# Designing a nanobody against a sigma-24 subunit

The target is the RNA polymerase sigma-24 subunit (ECF subfamily) from Bacillaceae.

Target sequence: MPMEEFDELYFKYSDRIYSYILLMVGDKQIAEDLTQETFVKMFRNREQFQEQSQFSTWLISIARNCTIDYLRKQKPLFLWPFDRLTSITAKDTVEMKVEKNEAVGELYRQISMLKQKYKEVIILRKIQELSIKETADILGWSEGKVKMVTHRAMEKLRLHMKEEVDVHETIR

Starting nanobody, numbered sequentially along the chain: QVQLVESGGGLVRTGGSLRLSCAASGSILGRYIAKWYRQAPGLQREWIATIVTKPLILYASSVEGRFTGSRENEETVYLYLNNLEPEDTAVYYCEVRIKGEPPSYWGQGTQVTVSS

Predicted structure:
């Protein structure tokens, strides 16, 4: 991989990788650190990329491995701080505007409250728009499991979003 | 328009150290990557380091462990040259590539001369 190719890949994917990790860990500094680790590992392992999958899928797999390793070292928290994700707004991503993205911020908050397997599959399938096959390869699941867990995760997300709408509609 | 100026070169004895700097004369709007190269007389330009973010720096194997890159702010990057040897004698160049801007910006170079 020539050095010019690294620049282009970093420019093309760094925001996407940061956003993936941020949704997984809910902490900006940790997401920055893991994004950097991801690109160091991408550089070090660049000759191992086999063009049997898209580069973006391979890079997300590296990011996931970094993120899971980090999460394994953390003690379970009883409550993931809700205000961490509320401080992670559309402004915290380069391509989003805060005042027009209240619905996006609420969506990210609801995703962060899902159990890990539901959160992961939604991020990969719906936010990162990976295929069922690509998602199965990353998670080590069957394609059938990806389909089933995605459906369940979407139902849980819709239920949580409906509860938020109902509360707002009853407030006059 | 960005203009880059390298500085900090000079004559130094073997084993010595220098700090090179690359300063931008305008505001860089957006993300950028800075790189250091060198060119000895009669040789091809050699990549030395890529400074992506404050902690994310990649080095050529020929200089790893001896040279250290640094990025203090949006307008200046550094290259610390330690344990210099005569083979490090070259003109050192910085390049800045800004996301979304096809041509890179280059400085005019700063001479480093290492005497025995």
């Amino acid at each position: 991989m020539p050095m010019e190719e690294f620049d282009e890949l970093y420019f093309k994917y760094s925001d996407r990788i940061y956003s993936y990790i941020l949704l997984m860990v809910g902490d900006k500094q940790i997401a920055e650190d893991l994004t950097q680790e991801t690109f160091v590992k991408m550089f070090r392992n660049r000759e191992q990329f086999q063009e049997q999958s898209q580069f973006s899928t391979w890079l997300i797999s590296i990011a996931r491995n970094c993120t899971i390793d980090y999460l394994r070292k953390q003690k379970p928290l009883f409550l993931w701080p809700f205000d961490r994700l509320t401080s992670i707004t559309a402004k915290d991503t380069v391509e989003m505007k805060v005042e027009k993205n209240e619905a996006v911020g609420e969506l990210y908050r609801q995703i962060s409250m899902l159990k890990q397997k539901y959160k992961e599959v939604i991020i990969l399938r719906k936010i990162q728009e990976l295929s069922i096959k690509e998602t199965a390869d990353i998670l080590g699941w069957s394609e059938g499991k990806v389909k089933m867990v995605t459906h369940r995760a979407m139902e849980k997300l819709r239920l949580h979003m409906k509860e938020e709408v109902d509360v707002h509609e009853t407030i006059r | 328009q960005v203009q880059l100026v390298e500085s900090g070169g000079g004559l130094v004895r073997t084993g010595g150290s220098l700090r090179l700097s690359c300063a931008a004369s305008g505001s860089i709007l957006g993300r950028y990557i800075a790189k250091w190269y060198r060119q000895a007389p009669g040789l091809q330009r050699e990549w030395i380091a890529t400074i992506v973010t404050k902690p994310l720096i990649l080095y050529a194997s020929s200089v790893e462990g001896r040279f250290t890159g640094s990025r203090e702010n949006e307008e200046t990057v550094y290259l610390y040259l330690n344990n210099l040897e005569p083979e490090d004698t070259a003109v050192y160049y910085c390049e800045v590539r800004i996301k979304g801007e096809p041509p890179s910006y280059w400085g005019q170079g700063t001479q480093v001369t290492v005497s025995s």

Every structure described here, and every gain or loss, is a computational estimate rather than a measurement.

## 1. R97E

The starting nanobody is our first template, the design to beat. Its CDR3 residue R97 forms salt bridges with target D7 and E8 and rests against F11. What does reversing its charge do?

Result: The change is predicted to be damaging, and the mutant cannot be placed reliably on the target. Glutamate probably repels the two acids that arginine attracts.

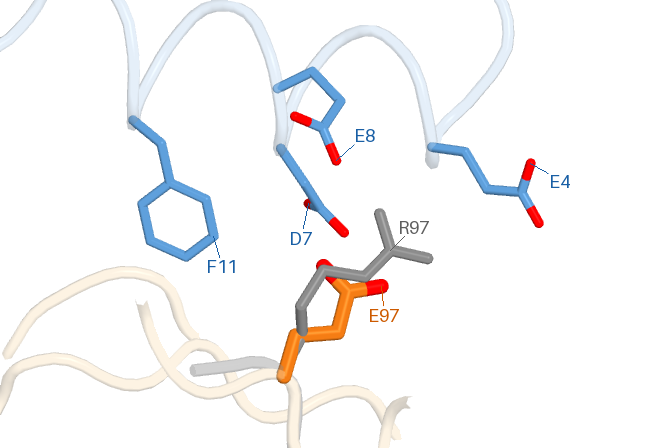
R97E overlaid on the template's pose near target E4, D7, E8 and F11, with the old side chain gray, the new one orange and target residues blue. In every panel, a dashed line is a polar contact in that particular model; some don't hold up in repeat predictions, and the text doesn't count them.

## 2. I33V

In the binder's CDR1, I33 lies against target D7, Y10 and F11. How does valine, one carbon smaller, compare?

Result: The modelled interaction gets weaker, so I33 stays. No dependable binding geometry emerges, but valine may leave a gap beside the aromatic rings.

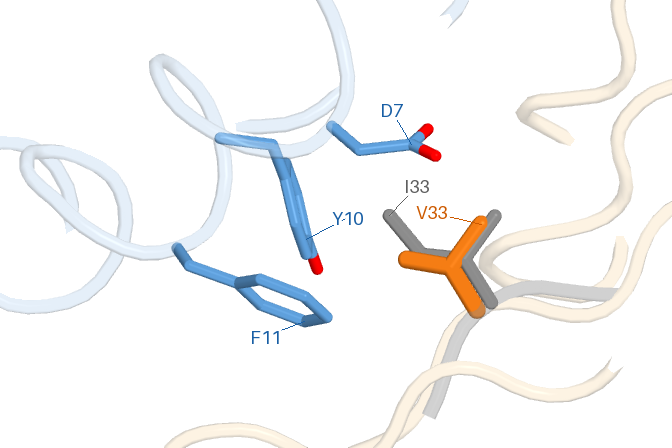
I33V beside target D7, Y10 and F11.

## 3. R97Q and K99R

Binder R97 pairs with target D7 and E8. Its CDR3 neighbour K99 pairs with target D15, touches F11 and hydrogen-bonds to the F11 backbone. What if they become glutamine and arginine, respectively?

Result: The pair is predicted to be deleterious and is dropped. The mutant's placement is uncertain. Losing the charge at 97 is a plausible cause, though the two effects cannot be separated.

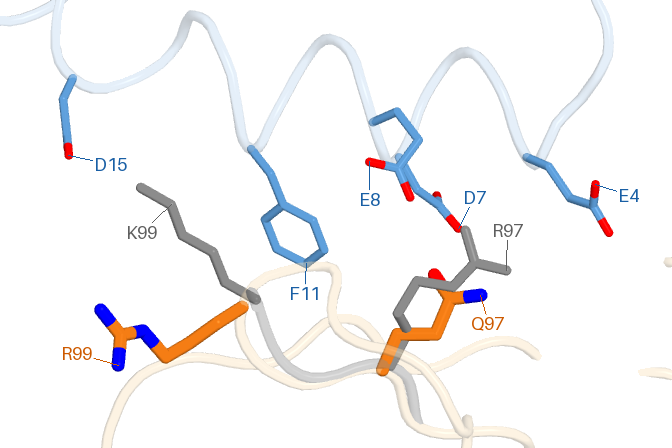
R97Q and K99R overlaid on the template's pose, with target E4, D7, E8, F11 and D15.

## 4. R97L

Binder R97 meets both the target's acids and its F11 ring. How does a purely hydrophobic side chain fare here?

Result: Leucine weakens the modelled interaction and yields no trustworthy pose. It could suit F11 in principle, but cannot form salt bridges.

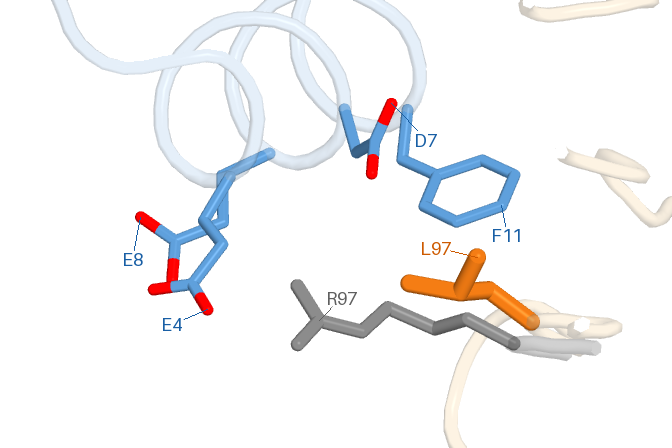
R97L with target E4, D7, E8 and F11.

## 5. R97T

Threonine is small and offers a hydroxyl group. What happens when it replaces binder R97 against target D7, E8 and F11?

Result: This is also predicted to be damaging, with the binding arrangement unresolved. Every replacement tried removes the positive charge, suggesting that this acidic patch favors a long, cationic partner. The template keeps R97.

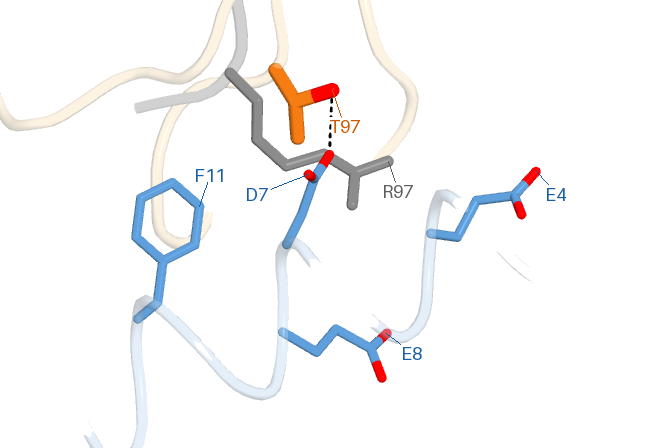
R97T with target E4, D7, E8 and F11.

## 6. T53K

In CDR2, binder T53 only grazes target Y10 and Q36. What comes of putting lysine here?

Result: T53K is predicted to be highly advantageous and joins the template. K53 forms a salt bridge with target E32 and lies along Q36, so added reach and charge probably both help. Elsewhere, binder R31 gains packing against target Y10 and S14 and a hydrogen bond to Y10, while binder V52 loses touch with target F6.

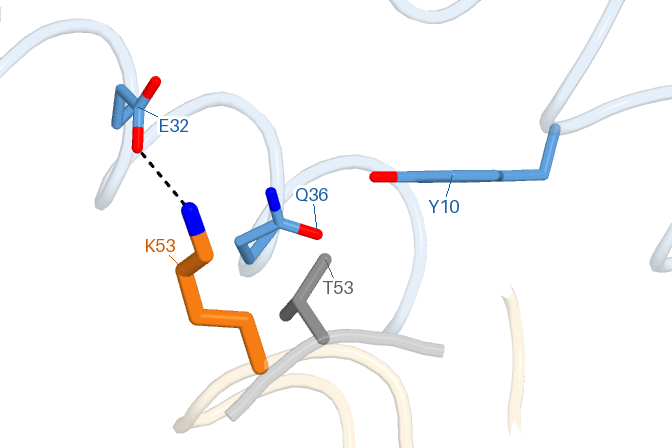
T53K near target Y10, E32 and Q36.

## 7. K99L

Binder K99 engages the ring and backbone of target F11 and the charge of D15. What is the effect of leucine?

Result: The modelled interaction gets much weaker, and no convincing pose is found. Leucine's side chain can supply neither the salt bridge nor the hydrogen bond, a likely reason. K99 stays.

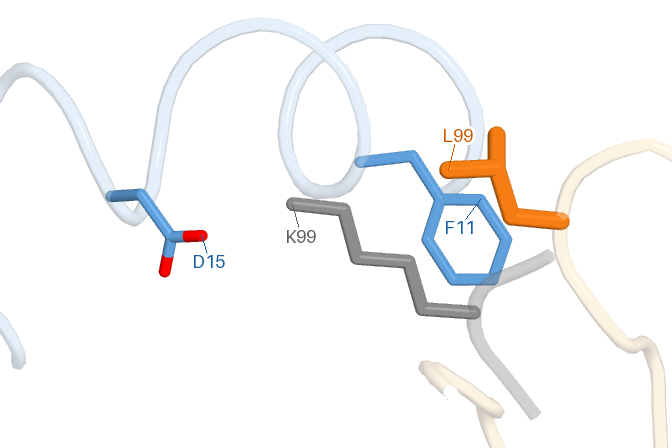
K99L beside target F11 and D15.

## 8. R31N and I33F

In CDR1, binder R31 hydrogen-bonds to target Y10 and S14 and pairs with D15, while binder I33 touches target D7, Y10 and F11. What if the first shrinks and the second grows?

Result: Together they are predicted to be deleterious, and neither is kept. N31 makes no lasting contact, while F33 retains isoleucine's partners and adds target F6. Lost polar contacts or crowding by the ring could be responsible.

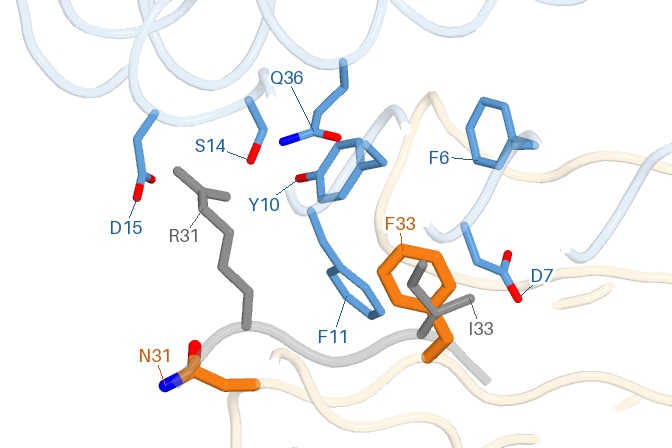
R31N and I33F among target F6, D7, Y10, F11, S14, D15 and Q36.

## 9. K53N and L58M

Binder K53 contacts target E32 and Q36, and L58, also in CDR2, sits against target F6 and F43. How do asparagine and methionine perform in their places?

Result: The combination is predicted to be severely damaging, leaving the template unchanged. M58 keeps both aromatic partners, but N53 loses the salt bridge and only brushes Q36. Binder P55 also parts from target Q36, and binder L56 from target Y10 and F39, hinting at a loosened loop.

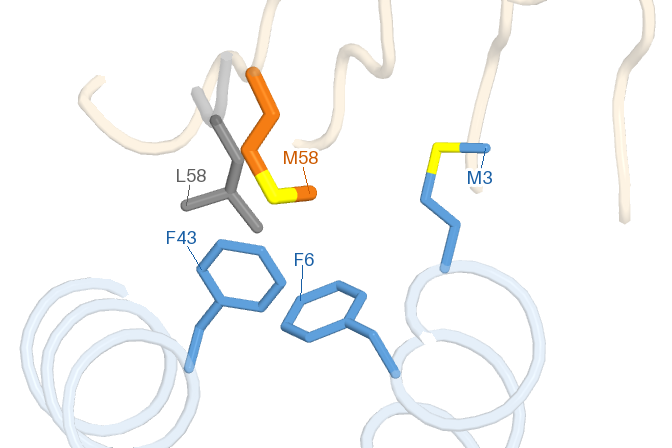
L58M with target M3, F6 and F43.

## 10. K54T

The binder's CDR2 residue K54 makes only glancing contact with target Q36. What follows from swapping it for threonine?

Result: The modelled interaction gets weaker, so K54 remains. T54 is just as peripheral, and its own contacts do not explain the loss. Binder P55 separates from target Q36, which may reflect altered loop shape.

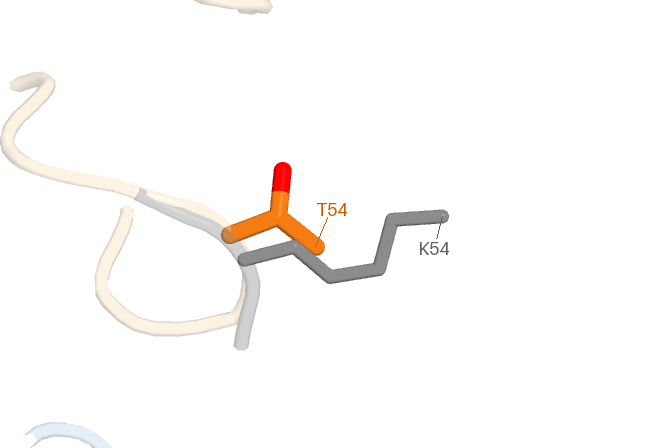
K54T, with no target residue near enough to draw.

## 11. L56Y

Binder L56, in CDR2, nestles among target F6, Y10, Q36, F39 and V40. How does this site respond to tyrosine?

Result: Tyrosine is predicted to be strongly deleterious. Y56 keeps Q36 and V40 and hydrogen-bonds to target E37, but leaves the aromatic residues, perhaps because it is too bulky. Binder T50 gains contact with target F6, while binder R31 loses its hydrogen bond to Y10 and binder P55 its contact with Q36.

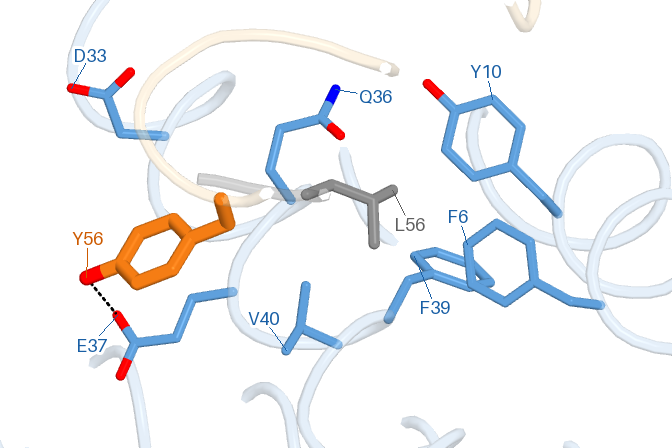
L56Y among target F6, Y10, D33, Q36, E37, F39 and V40.

## 12. L56M

The template still has L56 in that largely hydrophobic pocket. What about flexible, unbranched methionine?

Result: The modelled interaction becomes far weaker, and L56 is retained. M56 touches the same target residues, so the contacts offer no explanation. Leucine's branched shape may simply fit more snugly.

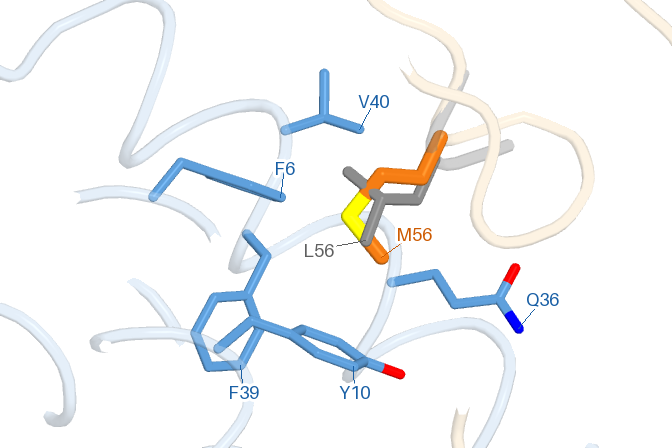
L56M among target F6, Y10, Q36, F39 and V40.

## 13. K53N

Binder K53 pairs with target E32 and leans on Q36. What does asparagine do without an accompanying change?

Result: On its own it is predicted to be very damaging, with no reliable placement, so K53 stays. Like threonine, asparagine lacks lysine's reach and charge. This could account for mutant 9, although the effect of L58M alone remains unknown.

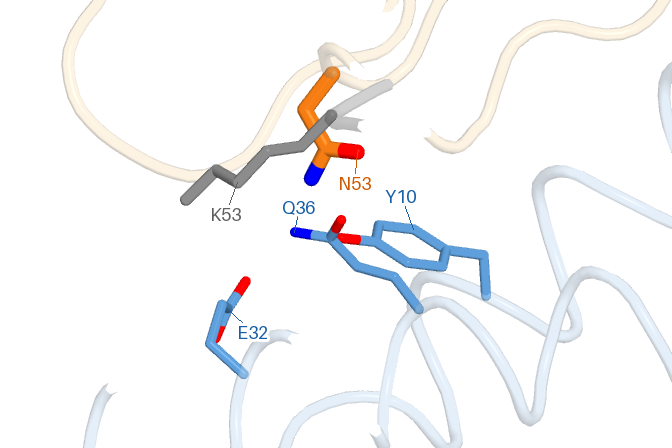
K53N near target Y10, E32 and Q36.

## 14. P55K

Binder P55, in CDR2, rests on target Q36. What happens when this rigid residue gives way to lysine?

Result: The change is predicted to be beneficial and enters the template. K55 lies against target D33 and Q36, forms a salt bridge with D33, and hydrogen-bonds to Q36 through its own backbone. Binder T50 also reaches target M3. These gains seem to outweigh binder R31 losing its hydrogen bond to target Y10 and its packing against S14.

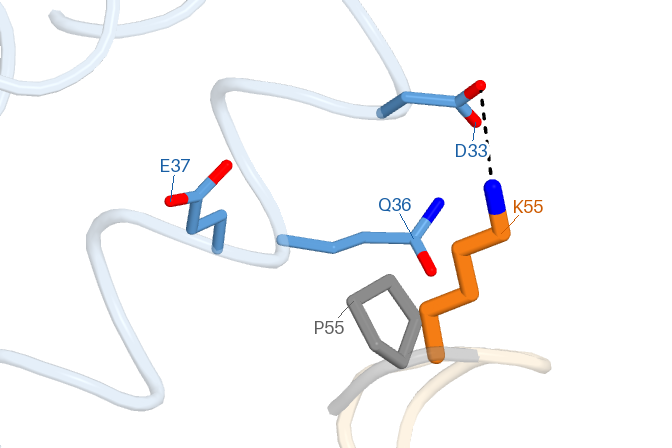
P55K beside target D33, Q36 and E37.

## 15. R31E and K35H

In CDR1, binder R31 and K35 form salt bridges with target D15 and D7, respectively. How do glutamate and histidine compare?

Result: The modelled interaction gets stronger, and both changes are kept. E31 hydrogen-bonds to target Y10, despite sitting near the like charge of D15. H35 fits against target M3 and D7 and hydrogen-bonds to D7.

Binder W47 and V52 gain contact with target F43 and F6, respectively, and the binder's L56 backbone bonds to target Q36. In CDR3, R97 loses its packing against D7, and K99 its bond to the F11 backbone. Better overall seating may offset the lost salt bridges, but neither change can be credited alone.

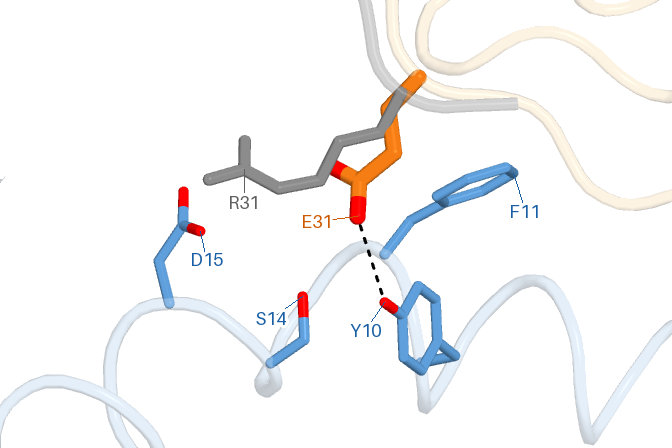
R31E near target Y10, F11, S14 and D15.

## The final design and the target's preferences

Mutant 15 is the best design overall. It carries R31E, K35H, T53K and P55K, and its modelled interaction is far stronger than the starting nanobody's, with a confidently predicted interface.

Final sequence: QVQLVESGGGLVRTGGSLRLSCAASGSILGEYIAHWYRQAPGLQREWIATIVKKKLILYASSVEGRFTGSRENEETVYLYLNNLEPEDTAVYYCEVRIKGEPPSYWGQGTQVTVSS

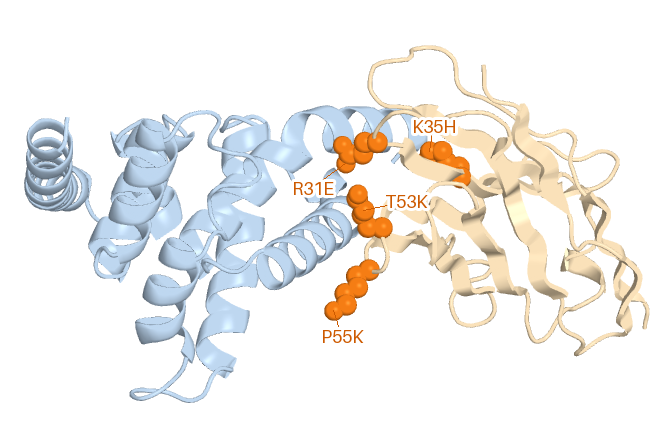
The final complex, with the target pale blue, the binder pale orange and side chains that differ from the start as orange spheres.

The predictions favor closely fitting hydrophobic side chains over the target's helical face of F6, Y10, F11, F39, V40 and F43. Binder I33, V52, L56 and L58 cover it, helped by framework W47. Shape appears to matter, with isoleucine preferred at 33 and leucine at 56.

Around this core, they favor long, positive side chains: binder R97 for target D7 and E8, K99 for D15, and K55 for D33. Lysine is also preferred at binder position 53, although in the final model it retains only its Q36 contact, without the E32 salt bridge. Framework E64 pairs with target R44. Charge matching is not the whole story, since binder E31 and H35 together are favored over two basic residues.

The predictions argue against removing the positive side chains at binder positions 53, 97 and 99, trimming I33, or putting tyrosine or methionine at 56. Even K54, which hardly meets the target, carries a predicted cost when changed to threonine.